# Antibody substitutions against a Sporolactobacillus DUF3906 protein

The target, a DUF3906 domain-containing protein from Sporolactobacillus: MDLYRFIVSTEEEEIPVVAAAESEEAAFRIADREIQHNFLKKPKITDIALIEKKTIRKTGAGYLIQARKSYE

The starting antibody Fv: VH: QVQLVQSGAEVKKPGASVKVSCKASGYKFNSKDANWMRQAPGQGLEWMGWIYATVFFITYADKFQGRVTFTLDTSISTAYMELSRLRSDDTAVYYCARLGFDKEERTRRDIWGQGTLVTVSS VL: DVVMTQSPLSLPVTLGQPASISCRSSQSLVFSEDRSMLHWYLQKPGQSPQLLIYEASNRFSGVPDRFSGSGSGTDFTLKISRVEAEDVGVYYCMQTLYVPFTFGQGTKLEIK

Structure prediction before any mutation:
């Protein structure tokens, strides 16, 4: 079981998505499903990238959601 | 017309740093999709990372982590790449690019800068 | 990292003849059933790369229709139906599904 971090772009916005899954294929399906199920009008996905993956160990795993500050 | 204009060629000694600029010209710069690539002489292309302004996210390829910094000045539509602790194998042409869907133009729009030669020699 | 492997690396072609370039990835590039995040670029001598094909099969605006892309998953092909002198350069495939984004080694197309 791994924790996956995506950036999903639509025509209107970029959406960070985090998924727990047994494989990359499953993680992509979860990311797509979460996008499709959380909008009243299903958005057109213009881009997607898997940014990071971590093994979920007994101590847990997580991602900080806030963007790093590196510019203004 | 619409283009990305990069700063000029640079010659550096090992251990120095270089800062390459990339300015959008002929349109409003949408700064969320600045990608950086490099190409050593006679070699292929290598992705160095990107900056996503709209979600305040920067990703560096692991190979460059700790030596490269991306910054962006939206007031002058200019992206910057700084590479430190230069070595001879950092000699390359460095490209900035805006890849993928453009939300303002609402279409696919790939724009590459002209490239910046950085030469590292003792 | 996703390894992108191009074949051939050197491609001498007679003017007016077809050309074909293969690109293979070490991992599937499918995001959705119909979409593979694989793109083709041409770098003409002395120039920056320019987009030819995006998402395996979509021809970019202004690209001649003699260029076509096909494939899905891990195996992709760029075809030129009739090579012209202006097609000389190095062709790269690029994947954008997995960070870091990676390129193939390049295929140098030359007129023989």
């Amino acid at each position: 079981m791994d924790l996956y971090r995506f950036i999903v772009s639509t025509e209107e916005e970029e959406i960070p998505v985090v998924a727990a899954a047994e494989s990359e294929e499953a993680a992509f399906r979860i990311a797509d499903r979460e996008i499709q199920h959380n909008f009243l009008k299903k958005p057109k996905i213009t881009d997607i990238a898997l940014i990071e993956k971590k093994t979920i160990r007994k101590t847990g795993a997580g991602y900080l959601i806030q963007a790093r500050k590196s510019y203004e | 017309q619409v283009q990305l204009v990069q700063s000029g060629a640079e010659v550096k000694k090992p251990g120095a740093s270089v800062k390459v600029s990339c300015k959008a010209s002929g349109y409003k710069f949408n700064s969320k999709d600045a990608n950086w690539m490099r190409q050593a002489p006679g070699q292929g292309l290598e992705w160095m990372g990107w900056i996503y302004a709209t979600v305040f996210f920067i990703t560096y390829a692991d190979k460059f982590q700790g030596r490269v910094t991306f910054t962006l000045d939206t007031s002058i539509s200019t992206a910057y790449m700084e590479l430190s602790r230069l070595r001879s194998d950092d000699t390359a042409v460095y490209y900035c690019a805006r890849l993928g869907f453009d939300k303002e133009e609402r279409t696919r729009r790939d724009i590459w800068g002209q490239g910046t030669l950085v030469t590292v020699s003792s | 990292d996703v390894v992108m492997t191009q074949s051939p690396l050197s491609l001498p072609v007679t003017l007016g003849q077809p050309a074909s370039i293969s690109c293979r990835s070490s991992q599937s590039l499918v995001f959705s059933e119909d979409r593979s995040m694989l793109h083709w670029y041409l770098q003409k001598p002395g120039q920056s790369p320019q987009l030819l094909i995006y998402e395996a099969s979509n021809r970019f605006s202004g690209v001649p229709d003699r260029f076509s892309g096909s494939g899905s998953g891990t195996d992709f092909t760029l075809k030129i139906s009739r090579v012209e002198a202006e097609d000389v350069g190095v062709y790269y495939c690029m994947q954008t599904l997995y960070v870091p984004f990676t390129f193939g080694q390049g295929t140098k197309l030359e007129i023989k």

The site spans the target's strands at Arg5, Ile7 and Thr46 to Ile51, an acidic run from Glu11 to Glu14, helical Glu24 and Phe28, and a loop from Gln66 to Lys69. Antibody residues are marked HC (heavy chain) or LC (light chain) and numbered sequentially along each chain; unmarked residues are the target's.

All structures are computed, and every outcome comes from comparing modelled interfaces rather than from measurement. Each candidate is built on and compared with the template, the best design so far.

## The heavy-chain loops and CDR-L1

What happens when HC K32S, HC G100Y and LC R35T are combined?

Prediction: The candidate underperforms in silico, and the template stays. In the template, HC Lys32 has no steady contact, HC Gly100 grazes target Asp47, and LC Arg35 hydrogen-bonds to the Ile45 backbone. Threonine may be too short for that bond, and tyrosine may crowd the space by Asp47, but the candidate cannot be placed reliably enough to tell.

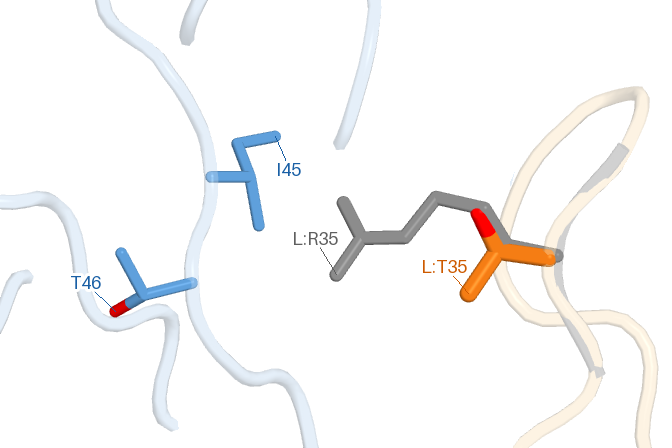
LC R35T is overlaid on the template's pose, with the old side chain gray, the new one orange, and target Ile45 and Thr46 blue. Each close-up shows one of several predicted models, with close polar atoms joined by dashes; the text follows the consensus of the predictions, so the two can differ.

How does a candidate with HC A53K, HC K103L and LC F31M fare?

Prediction: Predicted binding is far weaker, with no dependable model of the complex. HC Lys103 normally lies against target Glu11, Glu12 and Glu13 and forms a salt bridge with Glu14, a pairing leucine cannot make. That loss is a plausible cause, although LC Phe31 also gives up its ring against Ile45 and Ile48, and HC Ala53, which brushes Tyr71, becomes much larger.

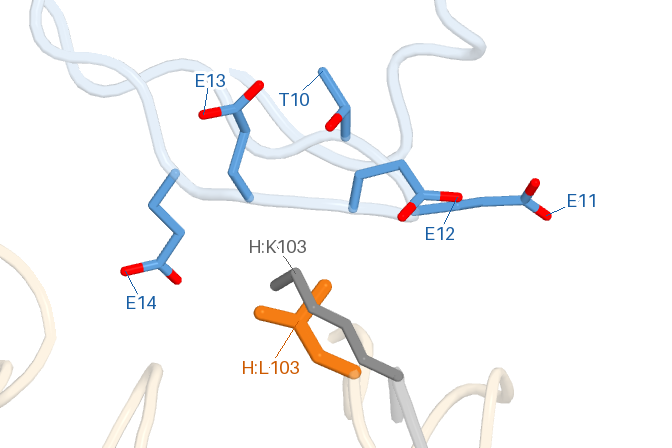
HC K103L appears beside target residues Thr10 to Glu14.

What does HC F56V do alone?

Prediction: Predicted binding is about the same, so the template is kept. HC Phe56 only skims target Ala67 and Arg68, and valine makes similarly faint contact with Gln66, Ala67 and Lys69. HC Phe101 gains a backbone hydrogen bond to Asp47 without net benefit. The ring at HC 56 appears to contribute little in this setting.

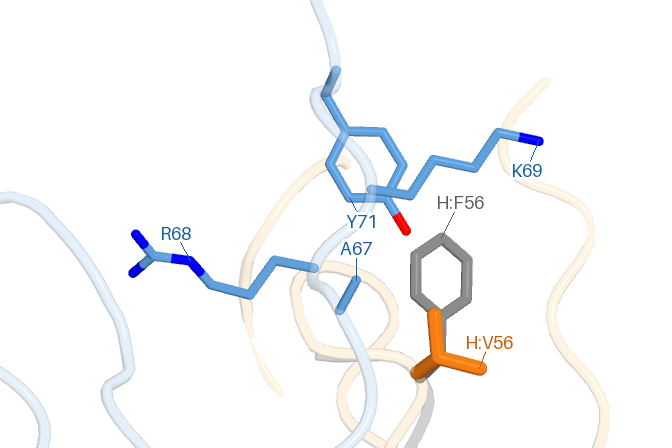
HC F56V is shown with target Ala67, Arg68, Lys69 and Tyr71.

What about HC F56N together with HC R106F?

Prediction: The pair is expected to reduce affinity greatly, and its new contacts are uncertain. Phenylalanine cannot reproduce the salt bridge between HC Arg106 and target Glu12. Since HC Phe56 is only lightly engaged and tolerates valine, the lost charge is the likelier cause, though neither substitution is tested alone.

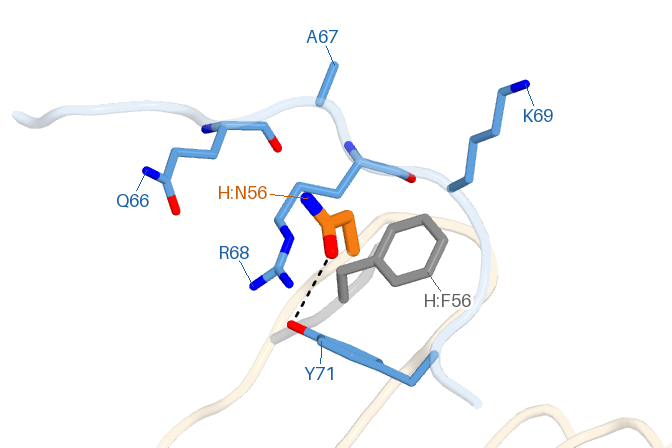
HC F56N is drawn with target Gln66 to Lys69 and Tyr71.

## CDR-H3 and the neighbouring loops

How do HC Y52R, HC F101Y and LC L97Y affect the complex?

Prediction: They are predicted to destabilize it. In the template, HC Tyr52 rests on target Ile7 and Glu14, and HC Phe101 on Glu11 and Thr46. LC Leu97 meets Phe28 while sharing a backbone hydrogen bond with Leu50. Added charge or bulk could disturb any of these fits, and no trustworthy structure emerges to distinguish them.

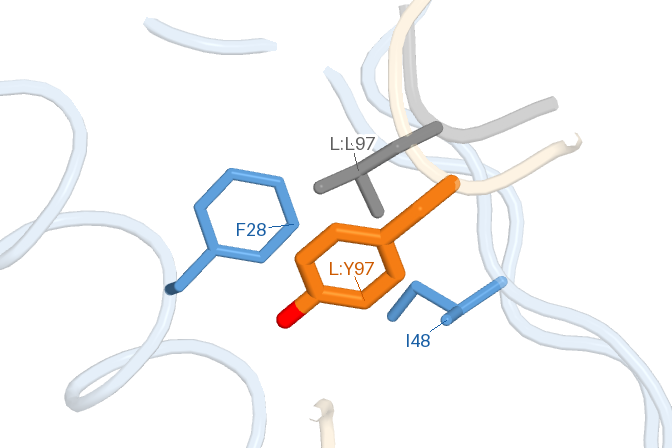
LC L97Y is shown near target Phe28 and Ile48.

What is the effect of HC F101S by itself?

Prediction: This candidate underperforms by a wide margin in silico. Small, polar serine replaces the ring lying against target Glu11 and Thr46, and the antibody no longer has a well-defined placement. With only one substitution involved, the result points to HC Phe101 as an anchor, probably because its broad face covers the carbon portions of these polar residues.

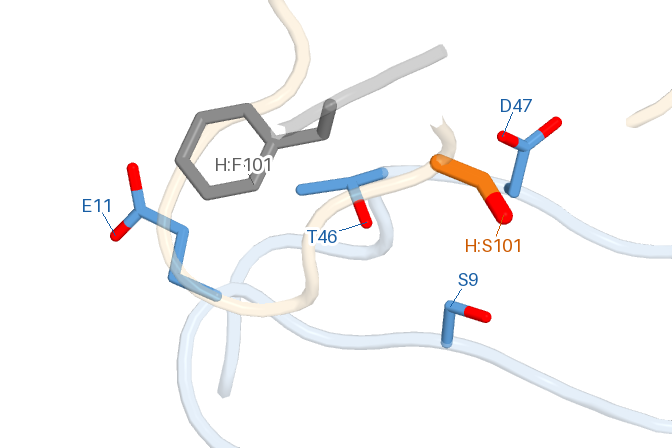
HC F101S is overlaid on the template's pose among target Ser9, Glu11, Thr46 and Asp47.

What follows from HC L99R?

Prediction: The substitution is expected to enhance affinity, and this candidate becomes the template. HC Leu99 has no steady target contact, whereas the longer, positive arginine forms a salt bridge with Asp47. Pairing that carboxylate likely explains the gain. Elsewhere, HC Phe56 settles against Tyr71, and HC Arg106 adds a hydrogen bond to the Glu11 backbone.

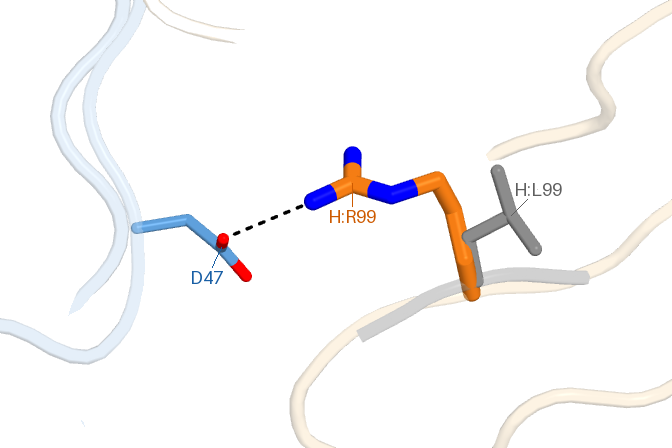
HC L99R is shown with target Asp47.

How does this template respond to HC R108Y, LC F31R and LC E55A?

Prediction: Predicted binding is much weaker, and the candidate's orientation is unresolved. HC Arg108 and LC Glu55 only brush target Thr46, while LC Phe31 nestles against Phe28, Ile45 and Ile48. Putting a charge on that hydrophobic patch seems the most costly step, but the other substitutions may contribute.

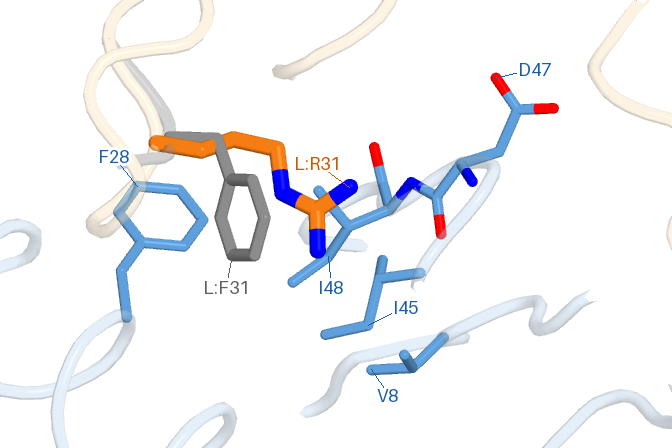
LC F31R is overlaid on the template's pose with target Val8, Phe28, Ile45, Asp47 and Ile48.

What do HC F101L and LC L97F do together?

Prediction: They are predicted to destabilize the complex severely, leaving no reliable geometry. Leucine offers target Glu11 and Thr46 less flat surface than HC Phe101 does, while a ring at LC 97 may crowd Phe28. Both positions stay hydrophobic, which suggests that shape also matters at one or both.

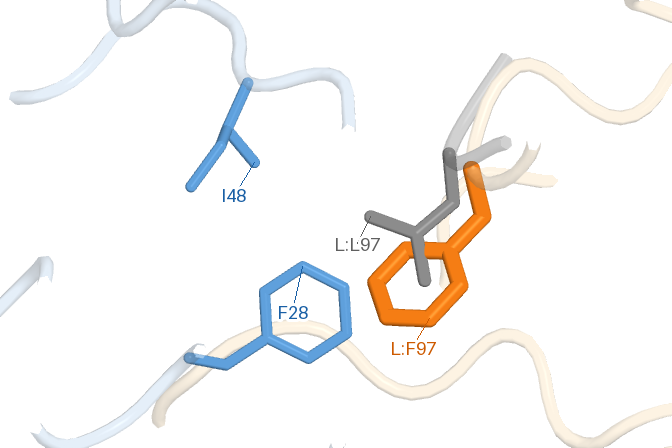
LC L97F is overlaid on the template's pose beside target Phe28 and Ile48.

## CDR-H2 and the aromatic contacts

Where do HC T54N and HC F56D lead?

Prediction: The candidate outperforms the template in silico, and both substitutions carry forward. HC Asn54 keeps threonine's hydrogen bond to target Glu14. HC Phe56 lies against Arg68, Lys69 and Tyr71, whereas aspartate only grazes Gln66 and Lys69. Packing is also lost between HC Val55 and Pro16, and between LC Tyr98 and Glu24. Aspartate may suit the basic loop electrostatically, but the contacts do not explain the gain.

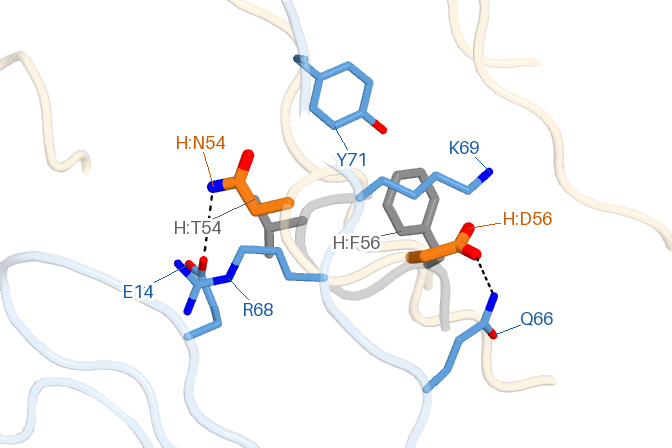
HC F56D and HC T54N appear with target Glu14, Gln66, Arg68, Lys69 and Tyr71.

How does HC F101N compare with this template?

Prediction: It is expected to reduce affinity sharply. As with serine, the ring against target Glu11 and Thr46 is gone and no convincing arrangement is found. Asparagine can form hydrogen bonds, but that ability apparently cannot replace aromatic packing, even among polar neighbours.

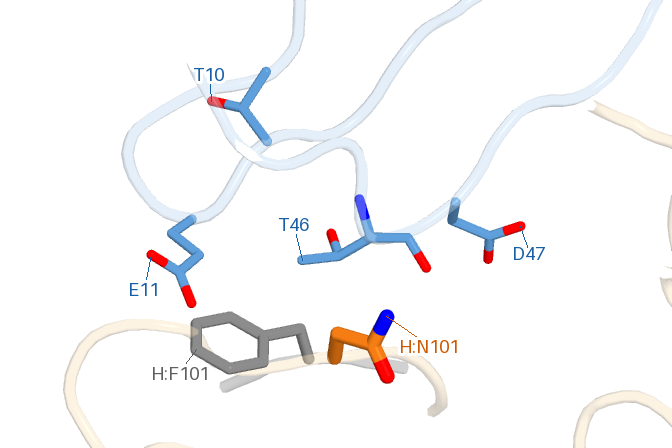
HC F101N is overlaid on the template's pose with target Thr10, Glu11, Thr46 and Asp47.

What results from LC F31H with LC V99I?

Prediction: Predicted binding is far weaker, and the new contacts cannot be assigned. LC Phe31 covers target Phe28, Asp32, Ile45 and Ile48, a mostly hydrophobic surface that may suit polar histidine poorly. LC Val99 sits against Ile51 and shares a backbone hydrogen bond with Leu50, which a bulkier isoleucine could strain. Either could be responsible.

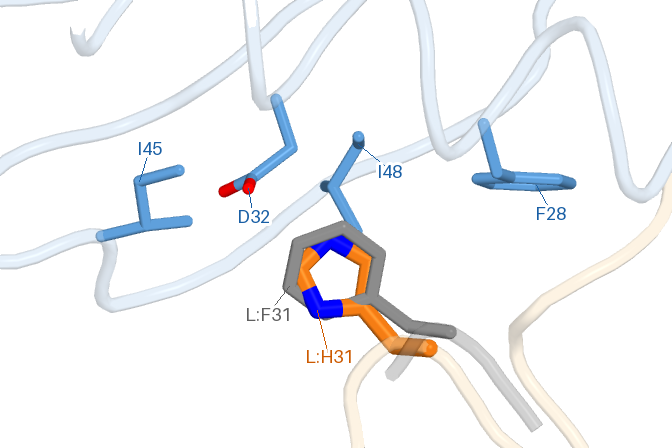
LC F31H is shown among target Phe28, Asp32, Ile45 and Ile48.

## CDR-H2 and the light-chain loops

What happens with HC N30T, HC D56F and HC F57D?

Prediction: The combination is predicted to stabilize the complex and becomes the template. HC Phe57 lies on target Ile7 and Ile51; aspartate keeps the Ile7 contact and forms a salt bridge with Arg5. Restoring HC Phe56 turns faint contact into packing along Gln66 to Lys69, while neither residue at HC 30 steadily touches the target. HC Val55 regains Pro16, HC Arg108 hydrogen-bonds to the Thr46 backbone, and LC Tyr98 does so to Glu24. The charge pair and added packing are plausible contributors, but their shares cannot be separated.

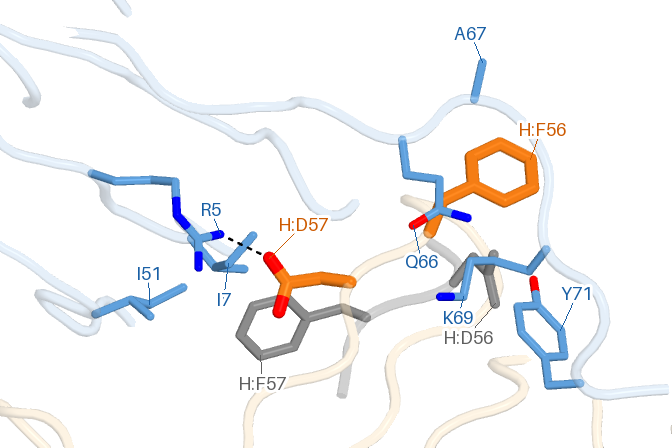
HC D56F and HC F57D appear with target Arg5, Ile7, Ile51, Gln66, Ala67, Lys69 and Tyr71.

How do HC F56Y, LC R35E and LC F101Y fare?

Prediction: The candidate strongly underperforms in silico, and it sits differently on the target. HC Tyr56 loses the contacts with Gln66 to Lys69. LC Glu35 trades arginine's bond to the Ile45 backbone for a salt bridge with Arg29. LC Tyr101 leaves Ala49 to lie against Ser23 and Glu25, hydrogen-bonding to Glu24 and the Glu25 backbone. These new bonds apparently do not compensate for the original fit.

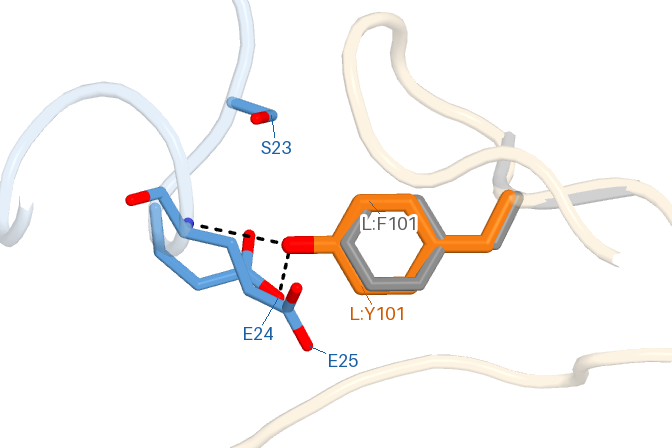
LC F101Y is shown with target Ser23, Glu24 and Glu25, the template overlaid on the candidate's pose.

What does HC N54T change?

Prediction: Expected affinity is essentially unchanged, so asparagine stays. In this template HC Asn54 only brushes target Glu14, whereas threonine hydrogen-bonds to it; meanwhile LC Val99 loses its packing against Leu50. An extra hydrogen bond need not improve the interface as a whole.

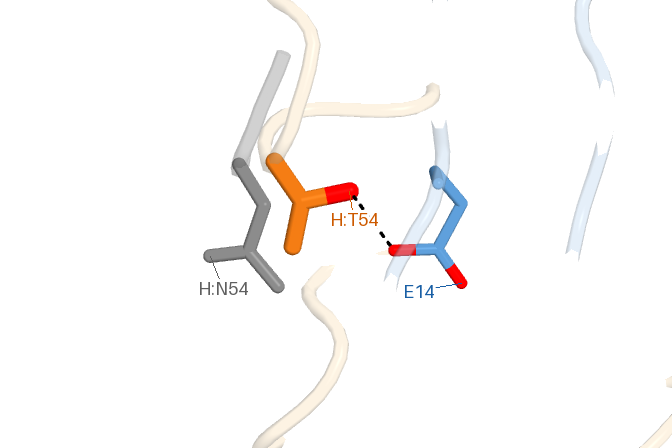
HC N54T is shown beside target Glu14.

## The whole interface

The best design carries HC N30T, T54N, F57D and L99R with an unchanged LC, and it far outperforms the start in silico, with a confidently modelled interface.

Its sequence: VH: QVQLVQSGAEVKKPGASVKVSCKASGYKFTSKDANWMRQAPGQGLEWMGWIYANVFDITYADKFQGRVTFTLDTSISTAYMELSRLRSDDTAVYYCARRGFDKEERTRRDIWGQGTLVTVSS VL: DVVMTQSPLSLPVTLGQPASISCRSSQSLVFSEDRSMLHWYLQKPGQSPQLLIYEASNRFSGVPDRFSGSGSGTDFTLKISRVEAEDVGVYYCMQTLYVPFTFGQGTKLEIK

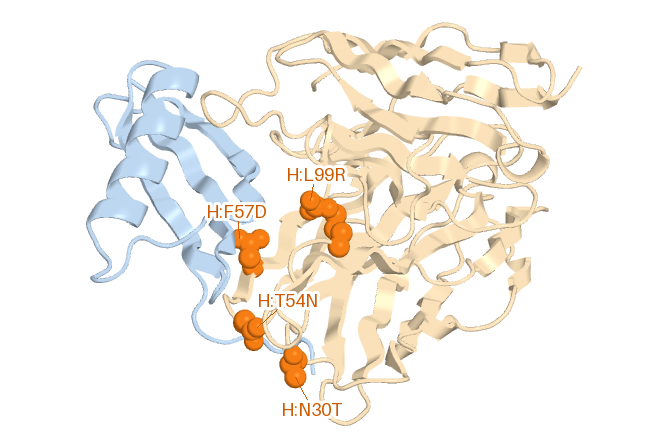
The whole complex shows the target in pale blue and the antibody in pale orange, with side chains that differ from the start as orange spheres.

What does this target want from a binder?

The predictions favor matched charges: HC Arg99 against target Asp47, and HC Lys103 and HC Arg106 along Glu11 to Glu14. HC Asp57 adds the opposite pairing with Arg5. Of these, only HC Arg99 is tested in isolation.

They also favor phenylalanine at HC 101 against Glu11 and Thr46, and probably at LC 31 against Ile45 and Ile48. Aliphatic LC Leu97 and LC Val99 supply packing and backbone bonds to Leu50, while LC Arg35 reaches the Ile45 backbone. HC 54 accepts threonine or asparagine, and the preference at HC 56 appears to depend on its neighbours.

The clearest thing to avoid is a small polar side chain at HC 101. Combined substitutions also argue, less directly, against removing the positive charges facing the glutamates, making LC 31 polar, or enlarging LC 97 and LC 99.